The target is a bacterial YjzC family protein.

Target sequence: MGKAKAPTYKPGQKAPVSGQYAVVDSKGGKTGTEVTVTKGETLPPTPKSGQGFVLVDKTKHKSDE

Starting antibody Fv, with its heavy chain (HC) and light chain (LC) each numbered sequentially: VH: QVQLVQSGAEVKKPGASVKVSCKASGYTSNNLVINWVRQATGQGLEWMGWIHLIIGMPGYAQKFQGRVTMTRNTSISTAYMELSSLRSEDTAVYYCARLVGGGTSGYLDYWGQGTTVTVSS VL: QSVLTQPPSVSAAPGQKVTISCSGSSSNIGSNDVSWYQQLPGTAPKLLIYDNNKRPSGIPDRFSGSKSGTSATLGITGLQTGDEADYYCGTLPDYYTGSIVFGGGTKLTVL

Structure prediction before any mutation:
């Protein structure tokens, strides 16, 4: 079985986890922009068509302290 | 209730820049996308771009790419639109408006009162 | 040349009904929901209809919207002189970039 790639989330989709999301181009390349998004928030529009979001870093929950 | 309050009218000469502000209040979501739309006298609505008020990420209409800069100051809940290299054709009322959307949905539910920018020699 | 085509003007007498059309393509109206905006003289646009046929709070039910194929229609019944305004359709063909497009606008005259 091939290894699944990290999912790319789309603008307008609800964020499945809180964390840092990298804005990626249509080929999955990072654009240098990261955004902090709370779980359940709608992911914003991107500067260019075909861009999306990849979770890069999960936000540390206060309950983990 | 969401309110968008814009800065006052501007008179500029060709070649100058203008920066219009849009102060947002009454919102509860961290996903606040402020759009800029302009309207020349007797003309229709023309979309210019957006700025995410919290994140600070902008998107621009291709027509304005290279001349427009959209920024924000989160501490005062204010979005800015700066248009450079002004021409007489940029004379218009400039509106800010909040985008609501997701899936197939997309609309502007609250609008600022408008800012008249006049470019004349 | 607007991407969405509206008639430049319509007119009707008080108490009458009017419809305003908005014609697009499969890439905009055919795939995405339509919104309508009312712009009274000298004022900012105001959301009138969203998601094809929904009214925000405060918009009376004599304003209605519908969508079929690549076209949308705004209906106004019981016309009042205060309805005299410019009306714009809009859609978001690509939420990914947030690129809202508008129709060219329709001037409603109430005679």
């Amino acid at each position: 079985m091939g290894k699944a790639k990290a999912p790319t989330y789309k603008p307008g989709q609800k964020a499945p986890v809180s964390g840092q999301y990298a804005v990626v181009d249509s080929k999955g390349g990072k654009t240098g922009t990261e955004v902090t998004v709370t779980k359940g928030e709608t992911l914003p529009p991107t500067p260019k068509s075909g861009q999306g979001f990849v979770l890069v870093d999960k936000t540390k929950h206060k309950s983990d302290e | 209730q969401v309110q968008l309050v814009q800065s006052g009218a501007e008179v500029k000469k060709p070649g100058a820049s203008v920066k219009v502000s849009c102060k947002a209040s009454g919102y509860t979501s961290n996903n606040l996308v402020i759009n800029w739309v302009r309207q020349a006298t007797g003309q229709g609505l023309e979309w210019m771009g957006w700025i995410h008020l919290i994140i600070g990420m902008p998107g621009y209409a291709q027509k304005f790419q290279g001349r427009v800069t959209m920024t924000r100051n989160t501490s005062i809940s204010t979005a800015y639109m700066e248009l450079s290299s002004l021409r007489s054709e940029d004379t218009a009322v400039y509106y800010c408006a909040r985008l609501v959307g997701g899936g197939t949905s997309g609309y502007l539910d609250y609008w600022g009162q408008g800012t008249t920018v006049t470019v004349s020699s | 040349q607007s991407v969405l085509t509206q008639p430049p003007s319509v007119s009707a007498a008080p108490g009458q009904k009017v419809t305003i059309s908005c014609s697009g393509s499969s890439s905009n109206i055919g795939s995405n929901d339509v919104s309508w905006y009312q712009q009274l003289p000298g004022t900012a646009p105001k959301l009138l209809i969203y998601d094809n046929n929904k009214r925000p709070s405060g918009i009376p039910d004599r304003f209605s919207g519908s969508k079929s194929g690549t076209s949308a229609t705004l209906g106004i019944t019981g016309l009042q002189t205060g309805d005299e305004a410019d009306y714009y359709c809009g859609t978001l063909p690509d939420y990914y970039t947030g690129s809202i497009v508008f129709g060219g606008g329709t001037k409603l005259t109430v005679l």

All the structures and binding outcomes here are computed by a model, and none has been measured.

Problem: With the starting design as the current lead, what does Y to R at LC position 95, in CDR-L3, do?

Solution: The swap is predicted to be harmless but brings no gain, so the lead stays. Neither design has a reliable placement on the target, so contacts cannot explain why trading an aromatic ring for a positive charge matters so little.

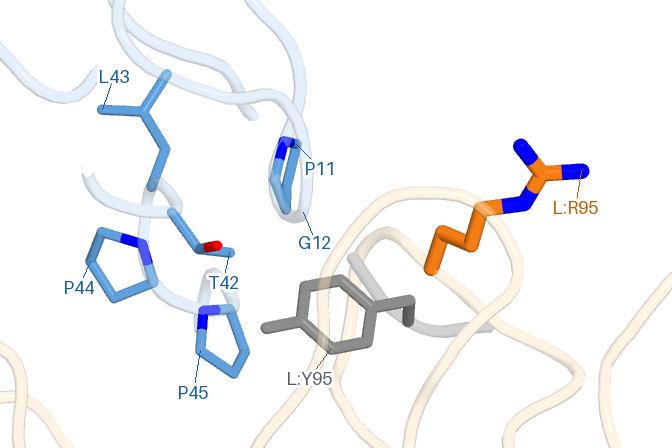
Y to R at LC position 95, with the old side chain in gray, the new one in orange and target residues, including P11, P44 and P45, in blue. These views use one predicted model apiece and draw its polar contacts as dashes; the text follows the consensus of the predictions, so the two can differ.

Problem: How does a mutant fare with G to R at HC position 102, in CDR-H3, and Y to F at LC position 96, in CDR-L3?

Solution: It comes out behind in the prediction and is dropped. One swap puts a long, charged side chain on a flexible loop, and the other removes a hydroxyl. With no dependable pose before or after, the cause is unclear.

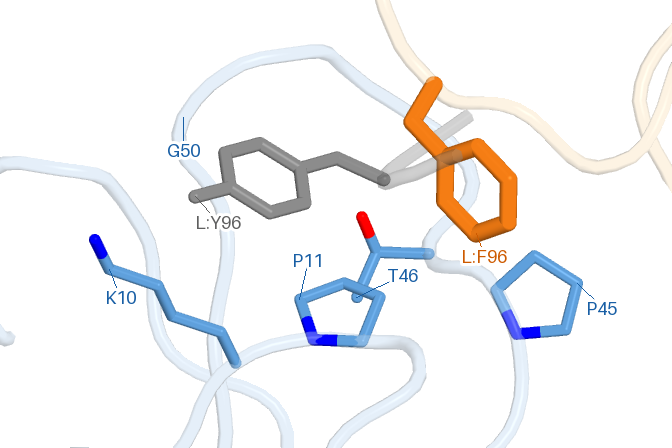
Y to F at LC position 96, shown with target K10, P11, P45, T46 and G50.

Problem: What follows from G to N at HC position 103, in CDR-H3?

Solution: Predicted binding is about the same, and the lead is unchanged. A small polar side chain seems tolerated in place of glycine, though neither design docks convincingly enough to show its contacts.

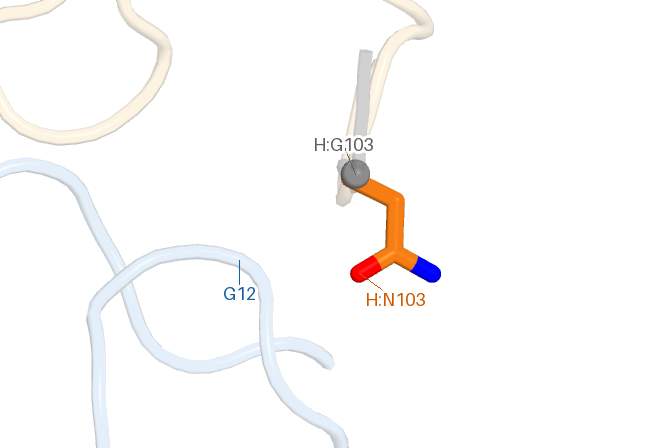
G to N at HC position 103, shown with target G12.

Problem: What if W to M at HC position 50, in CDR-H2, accompanies G to R at HC position 102?

Solution: This mutant is predicted to bind more weakly and is set aside. A flexible side chain replaces a broad ring, and the pose remains uncertain. Both mutants carrying HC R102 have fallen behind, which casts suspicion on the arginine without isolating it.

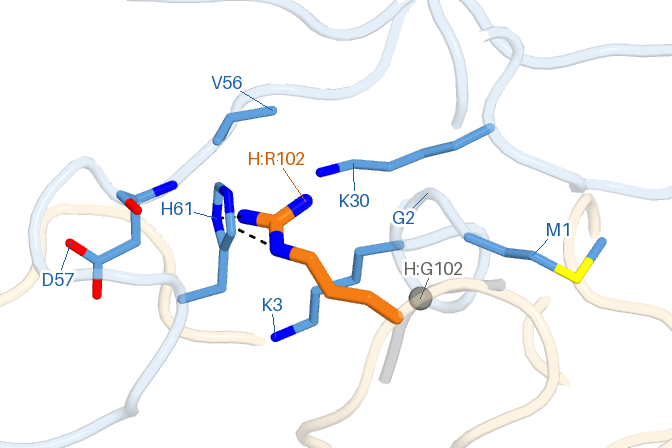
G to R at HC position 102, with the old binder laid onto the new pose and target residues including K3, K30, D57 and H61.

Problem: How does Y to L at LC position 96 compare with the current lead?

Solution: The result is a predicted loss, so tyrosine stays. Leucine is hydrophobic but lacks the flat ring and the hydroxyl. Either might matter, but there are no trustworthy contacts to consult.

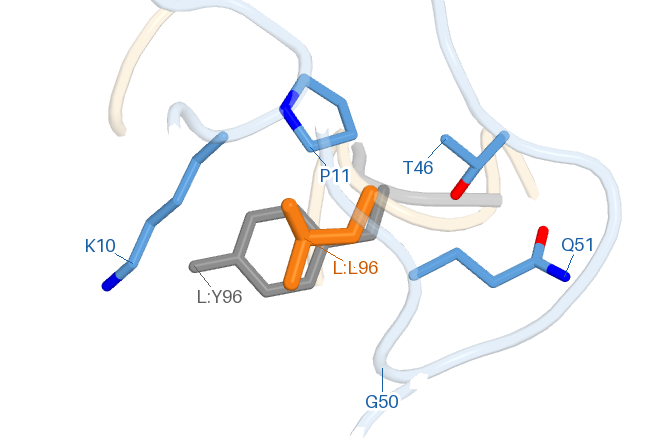
Y to L at LC position 96, shown with target K10, P11, T46, G50 and Q51.

Problem: What comes of N to T at HC position 30, in CDR-H1, together with I to V at HC position 55, in CDR-H2?

Solution: The mutant is predicted to bind more tightly and becomes the current lead. It also takes up a credible pose, in which HC T30 hydrogen bonds to target E41 and HC V55 rests against target V35, both on strands of the target. A hydroxyl is a good partner for a carboxylate, and two valines make a compact hydrophobic contact. The swaps arrive together, so neither can claim the gain alone.

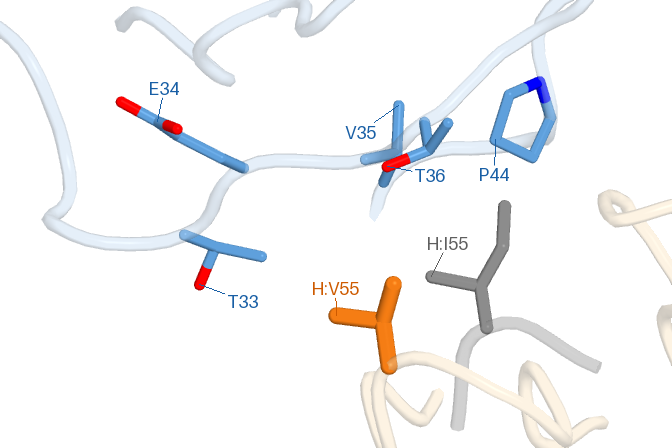
I to V at HC position 55, shown with target T33, E34, V35, T36 and P44.

Problem: What is the effect of W to Y at HC position 50?

Solution: The swap is predicted to be very harmful and is not kept. In the lead, HC W50 lies against target P45, T46 and P47, whereas the mutant has no reliable placement. Proline rings pack well on aromatic faces, and the smaller ring of tyrosine probably cannot cover this loop as tryptophan does.

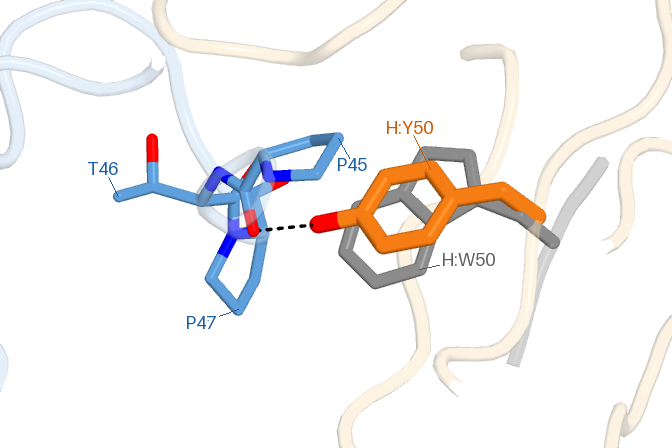
W to Y at HC position 50, shown with target P45, T46 and P47.

Problem: How do Y to K at LC position 95 and Y to L at LC position 96 perform together?

Solution: They come out far behind in the prediction, and the lead stands. Before the swaps, LC Y95 contacts target P11, G12, T42, P44 and P45. LC Y96 sits against target K10 and P11, and its backbone hydrogen bonds with target T46. Afterward the pose is uncertain. Removing both rings plausibly strips packing from a proline-rich surface, though each swap's share is unknown.

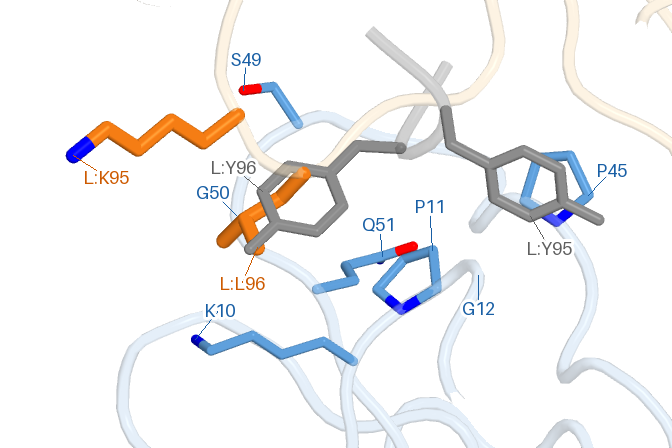
Y to K at LC position 95 and Y to L at LC position 96, with target residues including K10, P11, G12 and P45.

Problem: What happens with W to S at HC position 50 and G to D at HC position 103?

Solution: The pair is predicted to be harmful and is discarded. In the lead, HC W50 covers target P45 through P47, and HC G103 shares a backbone hydrogen bond with target G12. The mutant cannot be placed with confidence. Serine seems too small to replace the tryptophan's packing, but the new negative charge may also contribute.

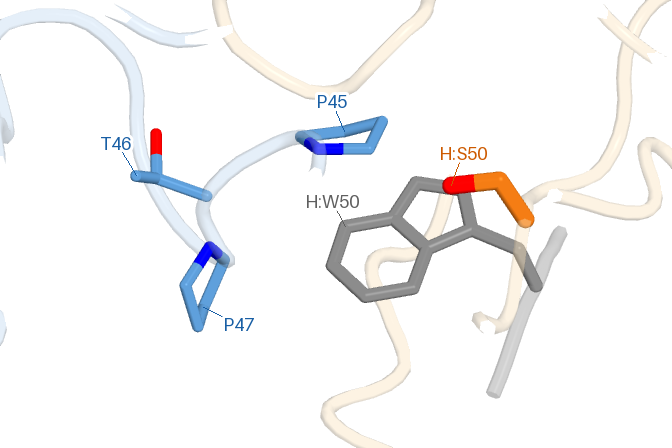
W to S at HC position 50, shown with target P45, T46 and P47.

Problem: Where does a mutant with G to E at HC position 103 and G to S at LC position 98, in CDR-L3, stand?

Solution: It is predicted to bind much more weakly, so neither swap is kept. The lead has the backbone bond from HC G103 to target G12, while LC G98 only grazes target P45. The mutant has no dependable pose. A negative charge may be unwelcome near target G12, or serine may disturb the shape of the LC loop.

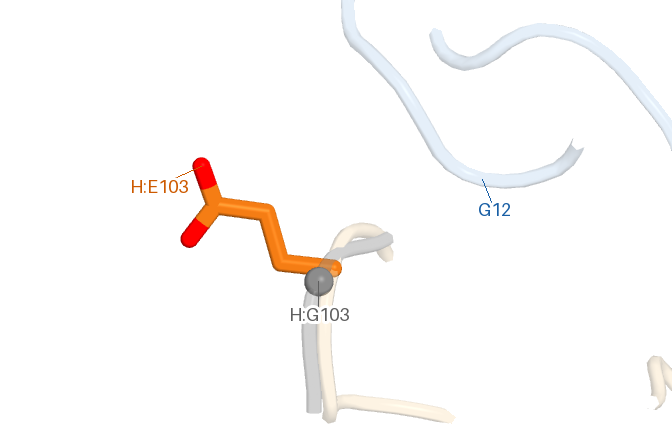
G to E at HC position 103, with the mutant laid onto the earlier design's pose and target G12 drawn.

Problem: What does G to F at HC position 101, in CDR-H3, do?

Solution: It brings a large predicted gain, and this mutant becomes the current lead. HC G101 offers a backbone hydrogen bond to target T42, whereas HC F101 packs against target P11, G12, P44 and P45. The ring probably fills a nonpolar space between these two proline-bearing stretches.

Elsewhere, LC T97 gains contact with target K48, HC S29 loses its hydrogen bond to target E41, and LC Y95 stops packing against target P11 and T42. The new packing appears to outweigh these losses, and as the only swap, phenylalanine earns the credit.

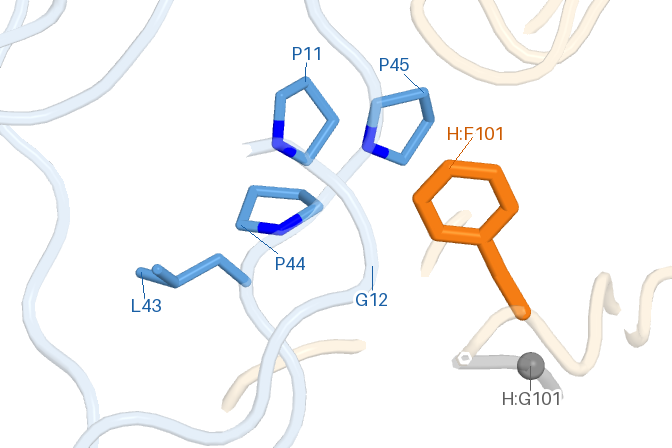
G to F at HC position 101, shown with target P11, G12, L43, P44 and P45.

Problem: What results from L to V at HC position 99 and G to S at HC position 102, both in CDR-H3?

Solution: The predicted loss is large, and the lead is retained. There, HC L99 presses on target P45, and HC G102 lightly brushes target G12 and T42. The mutant's placement is unresolved. Valine may be too short to reach the proline, or serine may restrict the backbone that positions HC F101.

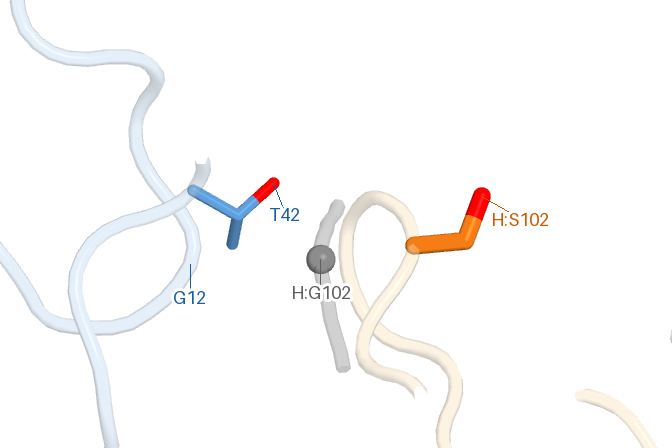
G to S at HC position 102, shown with target G12 and T42.

Problem: How does the design respond to D to Q at LC position 94 and T to S at LC position 97, both in CDR-L3?

Solution: It comes out behind in the prediction, so both swaps are dropped. LC D94 just reaches target S49, while glutamine finds no lasting contact. LC T97 packs against target K48 and S49, while serine, a methyl group smaller, only skims that loop.

HC M57 gains packing with target V35 and P44, but hydrogen bonds vanish between HC G103 and target G12 and between LC Y96 and target T46. Modest swaps thus seem able to shift the wider interface.

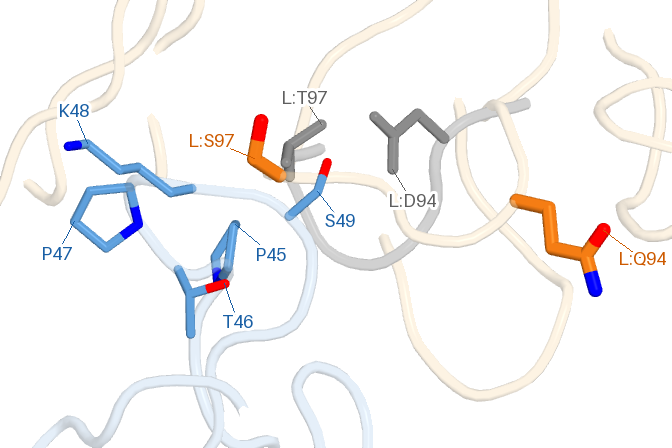
D to Q at LC position 94 and T to S at LC position 97, shown with target P45 through S49.

Problem: What about N to S at HC position 31, in CDR-H1, with G to I at HC position 103?

Solution: This mutant comes out ahead in the prediction and becomes the current lead. HC N31 hydrogen bonds to the backbone of target T42, while serine has only glancing contact with target E41 and T42. HC I103 trades glycine's backbone bond to target G12 for packing against target G12 and Q13, and LC Y96 gains contact with target Q51. Added packing may more than repay the lost hydrogen bonds, although neither swap is tested alone.

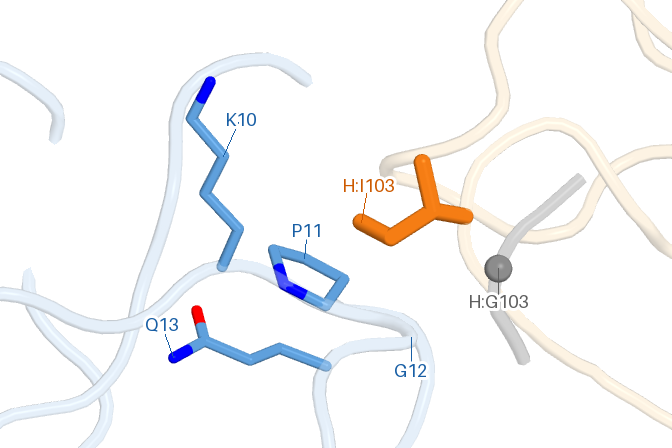
G to I at HC position 103, shown with target K10, P11, G12 and Q13.

Problem: What is the outcome of L to G at HC position 99 plus F to G at HC position 101?

Solution: The mutant is predicted to bind far more weakly and is set aside. In the lead, both side chains meet target P45, and HC F101 also covers target P11, G12 and P44. With glycines, no convincing pose remains. The pair likely empties the hydrophobic center of the interface and loosens CDR-H3.

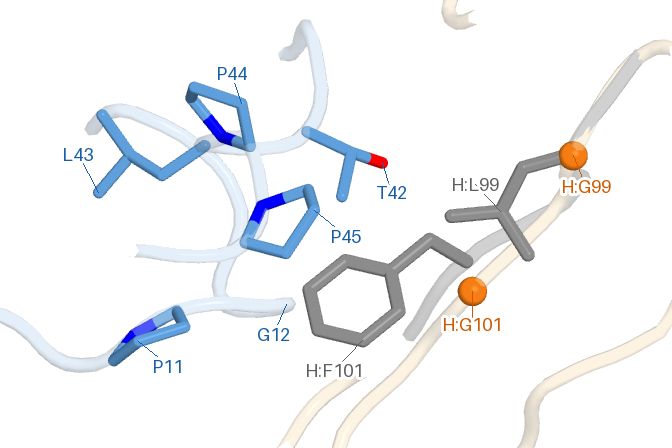
L to G at HC position 99 and F to G at HC position 101, with the mutant laid onto the earlier design's pose and target residues including P11, P44 and P45.

Problem: What does Y to L at LC position 96 do when made in the current lead?

Solution: It is predicted to be harmful, as it is in the starting design, and is not kept. LC Y96 lies against target P11, S49, G50 and Q51, with its backbone hydrogen bonded to target T46. Leucine holds no stable contact.

HC M57 also loses target T33, HC L99 loses target P45, and LC D94 loses a hydrogen bond to target S49. Since leucine has the same backbone atoms, the tyrosine side chain probably seats the loop where its bonds can form.

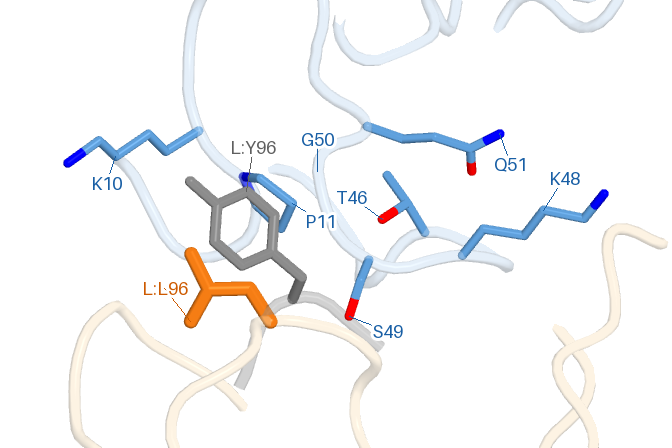
Y to L at LC position 96, with target residues including P11, T46, S49, G50 and Q51.

Problem: And if Y to G at LC position 95 is combined with Y to L at LC position 96?

Solution: This is a predicted loss, and the lead holds. LC Y95 has only faint contact with target K10 and P11, and glycine has similarly faint contact with target S49. LC L96 still packs against target P11 but lacks the tyrosine's other packing and its bonds to target T46. The leucine swap is unfavorable alone, so it may account for much of the result.

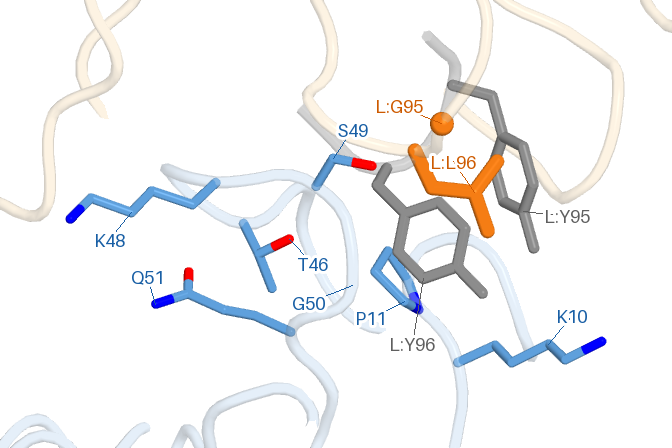
Y to G at LC position 95 and Y to L at LC position 96, with target residues including K10, P11, T46 and S49.

The best design overall carries five HC swaps: N to T at position 30, N to S at 31, I to V at 55, G to F at 101 and G to I at 103. Its LC is unchanged. It is predicted to bind much more tightly than the start, with moderate confidence in the modelled interface.

Final sequence: VH: QVQLVQSGAEVKKPGASVKVSCKASGYTSTSLVINWVRQATGQGLEWMGWIHLIVGMPGYAQKFQGRVTMTRNTSISTAYMELSSLRSEDTAVYYCARLVFGITSGYLDYWGQGTTVTVSS VL: QSVLTQPPSVSAAPGQKVTISCSGSSSNIGSNDVSWYQQLPGTAPKLLIYDNNKRPSGIPDRFSGSKSGTSATLGITGLQTGDEADYYCGTLPDYYTGSIVFGGGTKLTVL

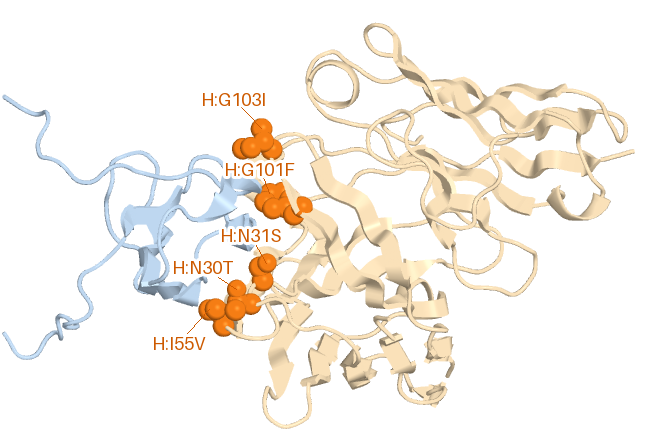
The whole final complex, with the target in pale blue, the binder in pale orange and the side chains that differ from the start as orange spheres.

Against this target, the predictions favor aromatic and hydrophobic side chains over the loops bearing target P11, P44, P45 and P47. Single swaps give the clearest support to tryptophan at HC 50, phenylalanine at HC 101 and tyrosine at LC 96. Around them, HC V33 and L99 meet target P45, HC H52 meets target P44, and HC M57 meets target T33 and P47.

With less certainty, because the swaps come in pairs, the predictions favor small hydroxyl-bearing residues at HC 30 and 31, valine at HC 55 against target V35, and isoleucine at HC 103 against target G12 and Q13. They also favor keeping LC D94 and T97 beside target S49.

They disfavor shrinking the key aromatic residues, even from tryptophan to tyrosine. Shortening HC L99, replacing HC G102 or LC G98, and placing an acidic residue at HC 103 also call for caution, since each appears only in paired mutants predicted to bind more weakly.